# Fitting a minibinder to a nucleotidyltransferase domain

A site that mixes acidic side chains with exposed hydrophobic ones poses a chemical problem: a binder must cover the greasy surface without stranding charges away from water. Here the target is a polymerase beta nucleotidyltransferase domain-containing protein from Pyrodictiaceae, and a 94-residue minibinder meets it with two helices.

Target sequence: MAALASRRLLSRRLLGLLARVPWRSLGVRWVLVFGGLARRGVGGDVDLLVMPGPRIIEGMGPLWRIELAGLVAEELELDWGLVDVVDARDAPCPVVFDAWRHGVMVYEEEPGMARDWLLVRVSICSDYELAVKRLGVEQAALGAARRRWPR

Starting binder: QRENYLKAKRELREAARELLASGDYPPDIREELIQKIELLSDRFLEMKERDASDEAVEAALRQFLEEYDEIEDKAERSSGGGGRRRRRRRRRRR

Predicted structure:
């Protein structure tokens, strides 16, 4: 049988396999699936937003994102290149919005901690988006003036 | 397309595994190599998000490998302190 580069469903089975990863003992605080798999329920990649705990380096070393992706890939029987781990602390705003809107929970150290964290980050990102939008309105006003001239 | 991206990620993971298995580097050099690995990992995520070309992925990997080798060579030069580190005899995979 060829390697499974085909699309996969975000199913109870897949979530069950993800739950087998020993997140707690590895020093992870919470994990959710985001990206295409979360948005559409099917996809080729597994994208994980991961909040590390204070012992993540002791448990997995300084390259813990890479090592964790490998462990997940082993559990799912995937090429590890199909698994990406994003450190939630460094997540860009588009990822934060995607996770908030479509994220699927895999593990939480305490119920609600991922939601609470994302709510704060969504707030921060939304304020940033408003500031950019305000600048964009100013740029659009300048662009409208330019459109009257350059043609 | 996707095959080149997956191949490049396997190369990055192999470098990471070799570094973690090695005990031969001074701590500052080890930290520098770790930072290079993390930087390329972040760059691969960006390239995936932007549907970067195969050529861009290959160039990023090539640049990483060259810079990584330079840092390892720096470790040989900086081994002139109290203890002399054994020179790496086996040079390159290709």
């Amino acid at each position: 049988m060829a390697a499974l580069a085909s699309r996969r469903l975000l199913s109870r089975r897949l979530l069950g396999l993800l739950a087998r990863v020993p997140w707690r003992s590895l020093g992870v605080r919470w994990v959710l699936v985001f990206g295409g798999l979360a948005r559409r329920g099917v996809g080729g990649d597994v994208d994980l937003l991961v909040m590390p705990g204070p012992r993540i380096i002791e448990g997995m070393g300084p390259l813990w994102r890479i090592e964790l992706a490998g462990l997940v890939a082993e559990e799912l029987e995937l090429d590890w290149g199909l698994v990406d781990v994003v450190d939630a602390r460094d997540a860009p705003c588009p990822v934060v919005f995607d996770a908030w809107r479509h994220g699927v929970m895999v593990y939480e150290e305490e119920p609600g901690m991922a939601r609470d964290w994302l709510l704060v980050r969504v707030s921060i990102c939304s304020d940033y988006e408003l500031a950019v939008k305000r600048l964009g309105v100013e740029q659009a006003a300048l662009g409208a003036a330019r459109r009257r001239w350059p043609r | 397309q996707r095959e080149n991206y997956l191949k490049a990620k396997r190369e990055l993971r192999e470098a990471a595994r070799e570094l973690l298995a090695s005990g031969d580097y001074p701590p500052d050099i080890r930290e520098e190599l770790i930072q290079k690995i993390e930087l390329l990992s972040d760059r691969f995520l960006e390239m995936k998000e932007r549907d970067a070309s195969d050529e861009a992925v290959e160039a990023a990997l090539r640049q990483f490998l060259e810079e990584y080798d330079e840092i390892e060579d720096k470790a040989e030069r900086s081994s002139g302190g109290g203890g002399r580190r054994r020179r790496r005899r086996r040079r390159r995979r290709r």

All structures and mutation effects are inferred from computer predictions rather than measured. Each variant is made from, and compared with, the working design, meaning the best binder so far. Mutations always refer to the binder.

## 1. L12E

Would the L12E variant be a stronger or a weaker candidate for binding the target?

Prediction: Weaker, it seems. Leu12, in binder helix 1, rests against the target's Ile66, while the glutamate variant has no reliable pose. A carboxylate is probably a poor partner for that hydrocarbon side chain.

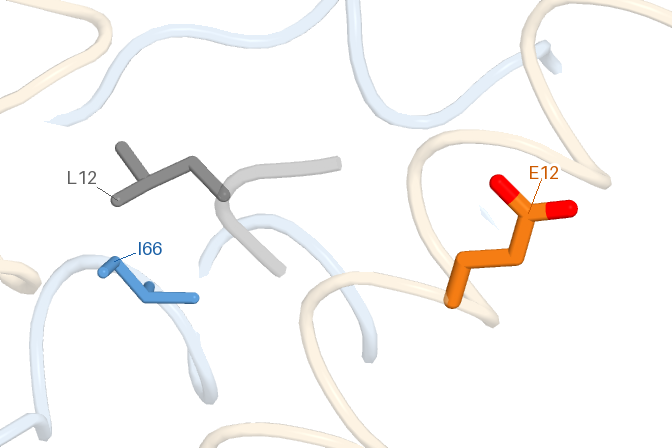
L12E overlaid on the earlier pose near target Ile66, with the old side chain gray, the new one orange and the target blue. These views use one predicted model apiece and draw its polar contacts as dashes; some don't hold up in repeat predictions, and the text doesn't count them.

## 2. A16G

Is A16G likely to strengthen binding?

Prediction: No, it probably weakens it. Ala16, a turn further along helix 1, also touches target Ile66. Glycine removes the methyl group and tends to loosen helices, either of which could explain why the variant's placement is uncertain.

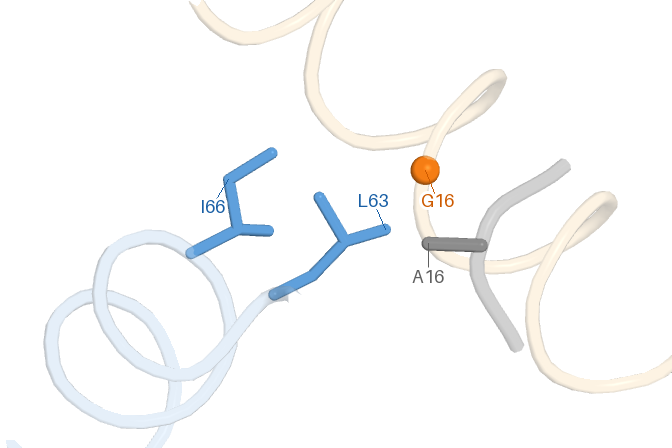
A16G with target Leu63 and Ile66.

## 3. K9E and L20F

Can the variant with K9E and L20F out-bind the working design?

Prediction: No, it falls far short. In helix 1, Lys9 forms a salt bridge with target Asp84, hydrogen-bonds to the backbone of Gly81 and Val83, and lies against Trp80. The binder's Leu20 meets target Leu63 and Glu67. No dependable pose emerges after mutation. Charge reversal beside Asp84 is a plausible cause, but this variant cannot separate the two changes.

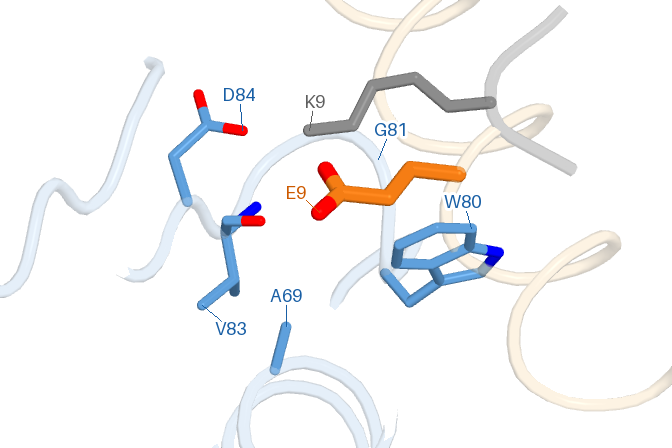
K9E overlaid on the earlier pose, with target Trp80, Gly81, Val83 and Asp84.

## 4. K9L

Would K9L make a stronger or a weaker candidate?

Prediction: Much weaker, it seems. Leucine offers hydrocarbon but can supply neither the salt bridge nor the hydrogen bonds of the Lys9 side chain, and the binder finds no clear seat. The lysine's charged tip therefore appears important.

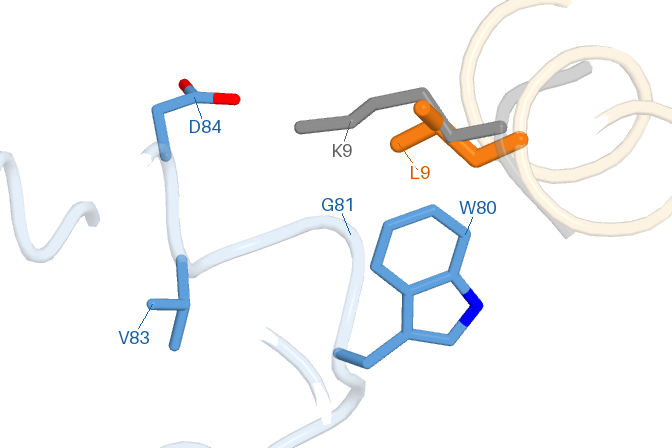
K9L overlaid on the earlier pose, with target Trp80, Gly81, Val83 and Asp84.

## 5. R13E

Is R13E likely to strengthen binding?

Prediction: No, it probably weakens it greatly. Arg13 in helix 1 lies against target Gly70 and Trp80, whereas the variant cannot be placed with confidence. Glutamate is shorter, and its negative charge may suit neither the tryptophan ring nor the acidic surroundings.

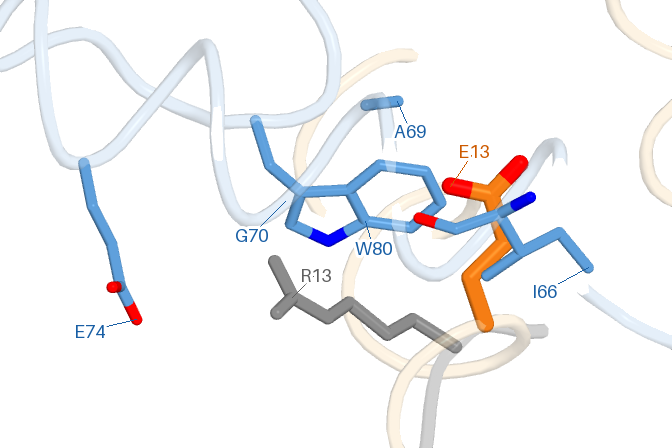
R13E overlaid on the earlier pose, with target Ile66, Gly70, Glu74 and Trp80.

## 6. R2K, R13F and I37P

Can a variant combining R2K, R13F and I37P out-bind the working design?

Prediction: No, it trails by a wide margin. Beforehand, the binder's Arg2 pairs with target Asp45, its Arg13 meets target Trp80, and its Ile37, in helix 2, touches target Leu63. The new contacts are too uncertain to read. Proline may well disrupt helix 2, though the other mutations could contribute.

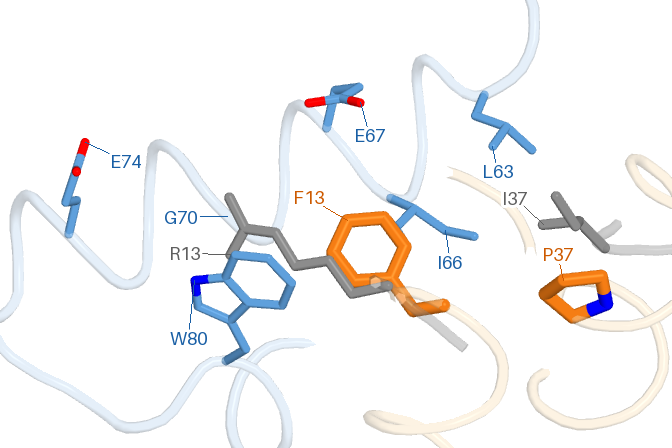
R13F and I37P with target Leu63, Ile66, Gly70 and Trp80.

## 7. R13H and L45W

Would R13H with L45W give a stronger or a weaker candidate?

Prediction: Stronger, it seems. In helix 2, Leu45 touches only target Asp84, but tryptophan also reaches Phe34, Val86 and Val95. The binder's His13 keeps the contact with target Trp80 and gives up Gly70. Elsewhere, its Lys9 leaves Trp80, and its Glu49 comes near the like charge of target Asp47.

The broad indole ring may outweigh these costs by covering more hydrophobic surface, although neither mutation is tested alone. Both enter the working design.

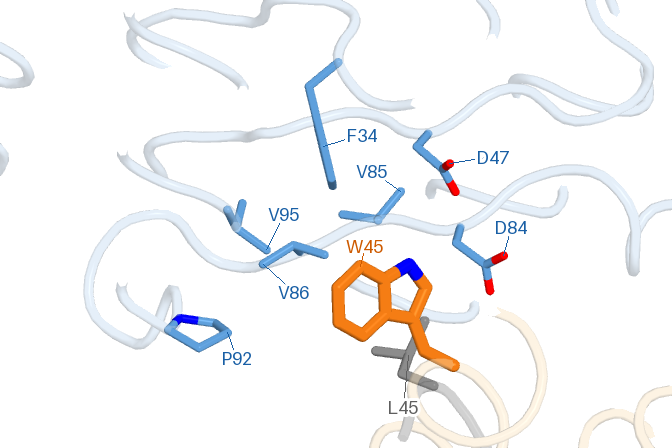
L45W with target Phe34, Asp47, Asp84, Val86 and Val95.

## 8. L6E and R10I

Are L6E and R10I together likely to strengthen binding?

Prediction: No, they probably weaken it sharply. In helix 1, Leu6 nestles against target Asp79, Gly81 and Leu82, while neighboring Arg10 forms a salt bridge with that aspartate. The variant lacks a trustworthy pose, perhaps because it adds an acid near Asp79 while removing a positive partner.

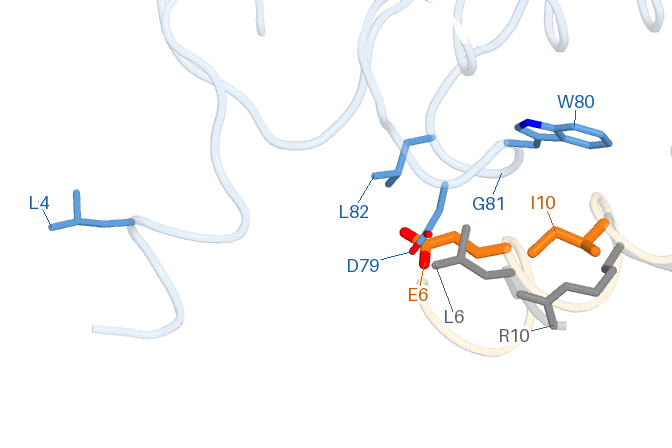
L6E and R10I with target Asp79, Gly81 and Leu82.

## 9. L6M, R10M and D42E

Can the variant carrying L6M, R10M and D42E out-bind the working design?

Prediction: No, it falls far short, with no settled pose. In the binder, Met6 stays hydrophobic, but Met10 cannot form a salt bridge with target Asp79. D42E lengthens the helix 2 acid that pairs with target Arg65. Both variants lacking Arg10 fare badly, which suggests that its charge matters without isolating it.

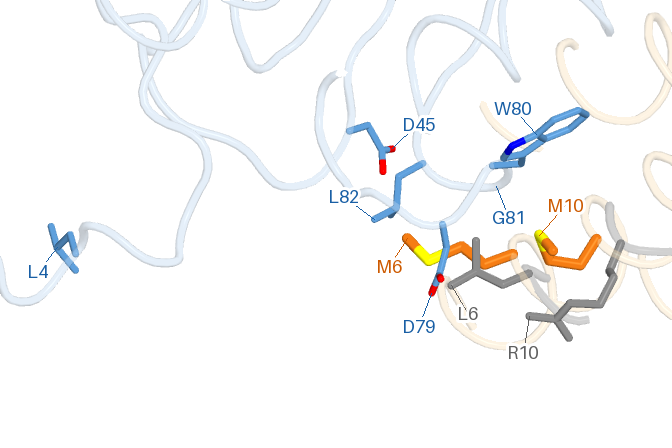
L6M and R10M with target Asp45, Asp79, Gly81 and Leu82.

## 10. L6I

Would the L6I variant be a stronger or a weaker candidate?

Prediction: Weaker, it seems. Isoleucine still meets target Gly81 and Leu82 but loses Asp79, and a new hydrogen bond from binder Tyr5 to target Asp84 does not compensate. Since leucine and isoleucine are isomers, shape probably matters here.

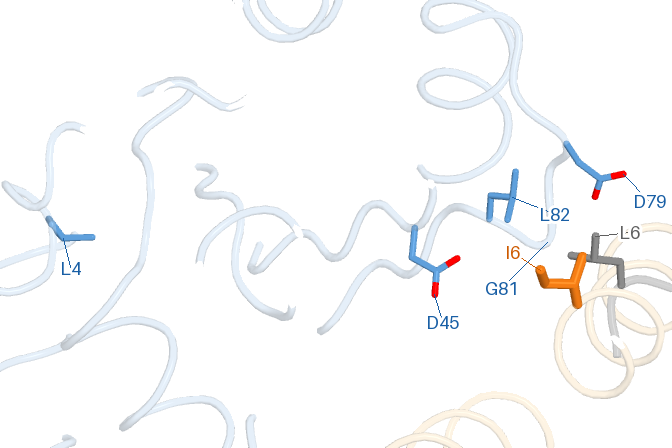
L6I with target Asp79, Gly81 and Leu82.

## 11. E38L

Is E38L likely to strengthen binding?

Prediction: Yes, likely. Position 38 in helix 2 leans on target Leu63 both before and after, so the gain plausibly comes from giving that leucine a nonpolar neighbor in place of a charged one. The binder's Trp45 also gains a hydrogen bond to target Asp47, while its Ala16 loses touch with target Ile66. E38L is carried forward.

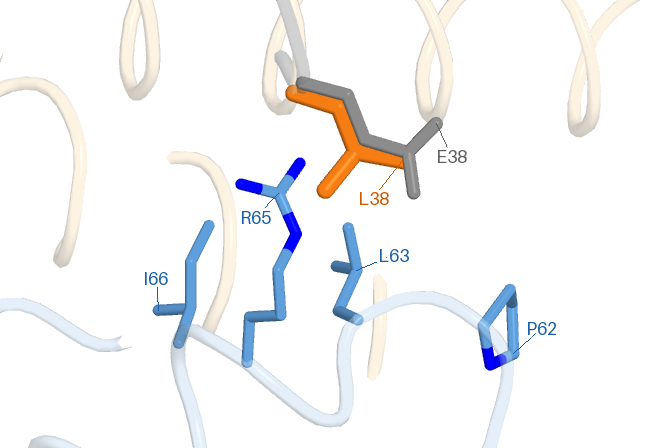
E38L with target Pro62, Leu63, Arg65 and Ile66.

## 12. I37L

Can the I37L variant out-bind the working design?

Prediction: No, it falls short. Either side chain reaches target Leu63 from helix 2, and the differences lie elsewhere. Binder Leu12 and His13 gain contact with target Ile66, and binder Tyr5 hydrogen-bonds to target Asp84. Meanwhile, binder Leu6 parts from target Asp79, and the Trp45 hydrogen bond disappears. This mixed exchange does not clearly explain the decline.

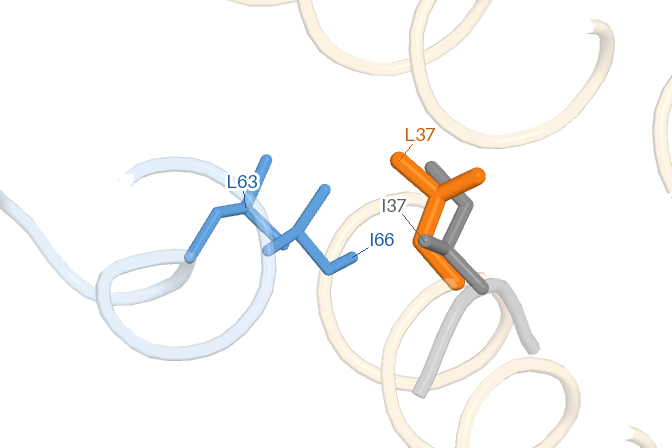
I37L with target Leu63 and Ile66.

## 13. E31A

Would E31A make a stronger or a weaker candidate?

Prediction: Much weaker, it seems. Neither residue at this helix 2 position makes lasting contact with the target, yet the binder shifts. Its Leu38 picks up target Arg65 and Ile66, and its Glu46 reaches target Pro94, while helix 1 loses packing against target Glu67, Asp79 and Gly81. Glu31 may support the binder's own structure, but the contacts do not reveal why the pose moves.

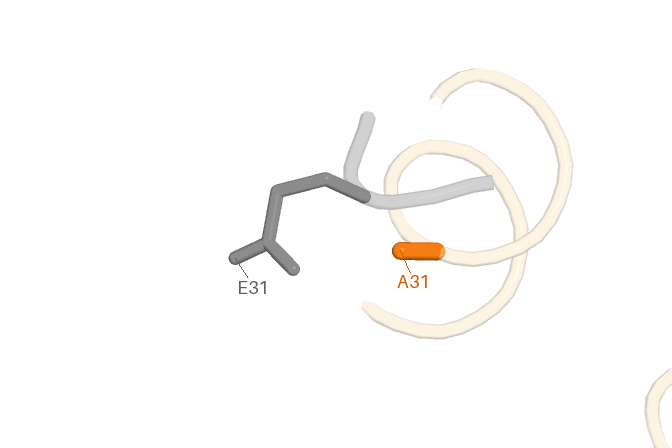
E31A, with the earlier binder overlaid on the new pose and no target residue near enough to draw.

## 14. N4M, L20K and S41N

Are N4M, L20K and S41N together likely to strengthen binding?

Prediction: Yes, likely. In helix 1, Lys20 gives up target Leu63 but adds a salt bridge to its contact with Glu67. In helix 2, Asn41 settles against target Ile66, which serine only grazes. The binder's His13 now reaches Ile66 too, while its position 4 has no consistent target contact in either form.

Charge pairing and fuller packing could both help, so no single mutation earns the credit. All three join the working design.

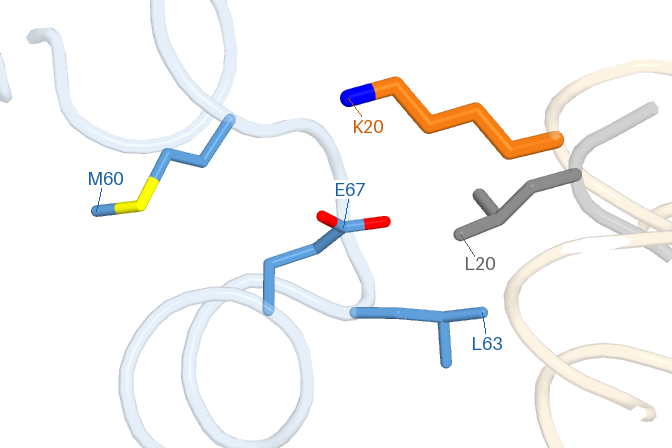
L20K with target Met60, Leu63 and Glu67.

## 15. I34V

Can the I34V variant out-bind the working design?

Prediction: No, it roughly ties. Valine is one carbon smaller but keeps the contacts from helix 2 to target Pro62 and Leu63, which may be why it is tolerated. The salt bridge from binder Arg2 to target Asp45 disappears at little apparent cost. The working design keeps Ile34.

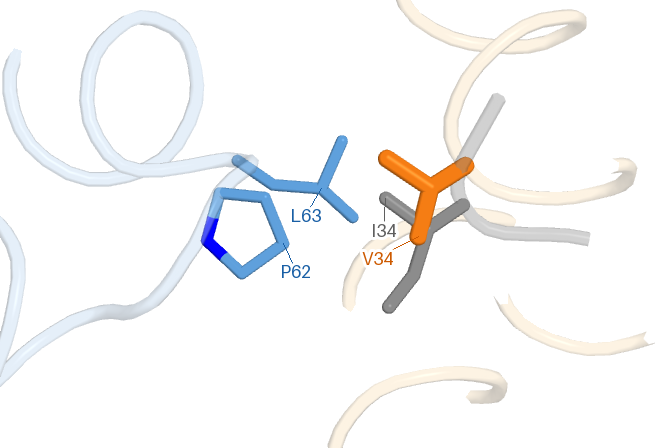
I34V with target Pro62 and Leu63.

## What this target wants from a binder

The best design is variant 14, which carries N4M, R13H, L20K, E38L, S41N and L45W. It is predicted to be a far better candidate than the starting binder, with a confidently modelled interface.

Final binder: QREMYLKAKRELHEAARELKASGDYPPDIREELIQKILLLNDRFWEMKERDASDEAVEAALRQFLEEYDEIEDKAERSSGGGGRRRRRRRRRRR

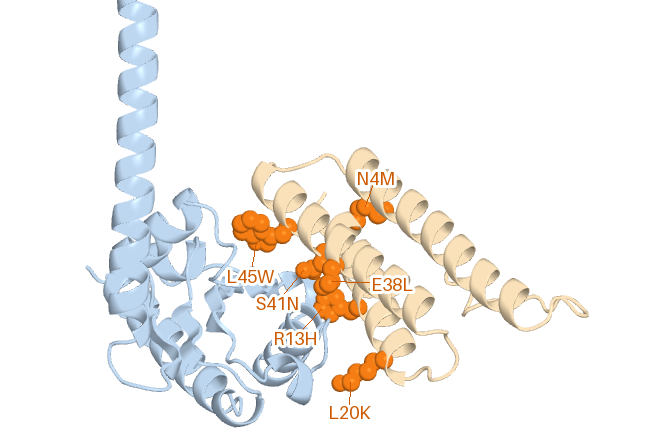
The final complex, with the target pale blue, the binder pale orange and side chains that differ from the start as orange spheres.

The predictions favor positive side chains facing the target's acids. The clearest case is binder Lys9 at target Asp84. The best design also pairs its Arg10 with Asp79, its Lys20 with Glu67, and its untested Lys48 with Asp45, Asp47 and Asp84. Its Asp42 supplies the opposite charge for target Arg65.

They also favor well-fitted nonpolar groups: leucine at binder position 6 against target Leu82, and isoleucine or valine at 34, isoleucine at 37 and leucine at 38 around target Leu63. Supported only in combinations are tryptophan at 45 over target Phe34, Val86 and Val95, histidine at 13 beside target Trp80, and asparagine at 41 against target Ile66.

The predictions argue against acids at binder positions 12 and 13, glycine at 16, and loss of the charge at 9. Less directly, they discourage an acid at 6, proline at 37 and removal of Arg10. Even mild-looking changes call for care, since swapping leucine and isoleucine at 6 or 37, or replacing the noncontacting Glu31 with alanine, is predicted to weaken binding.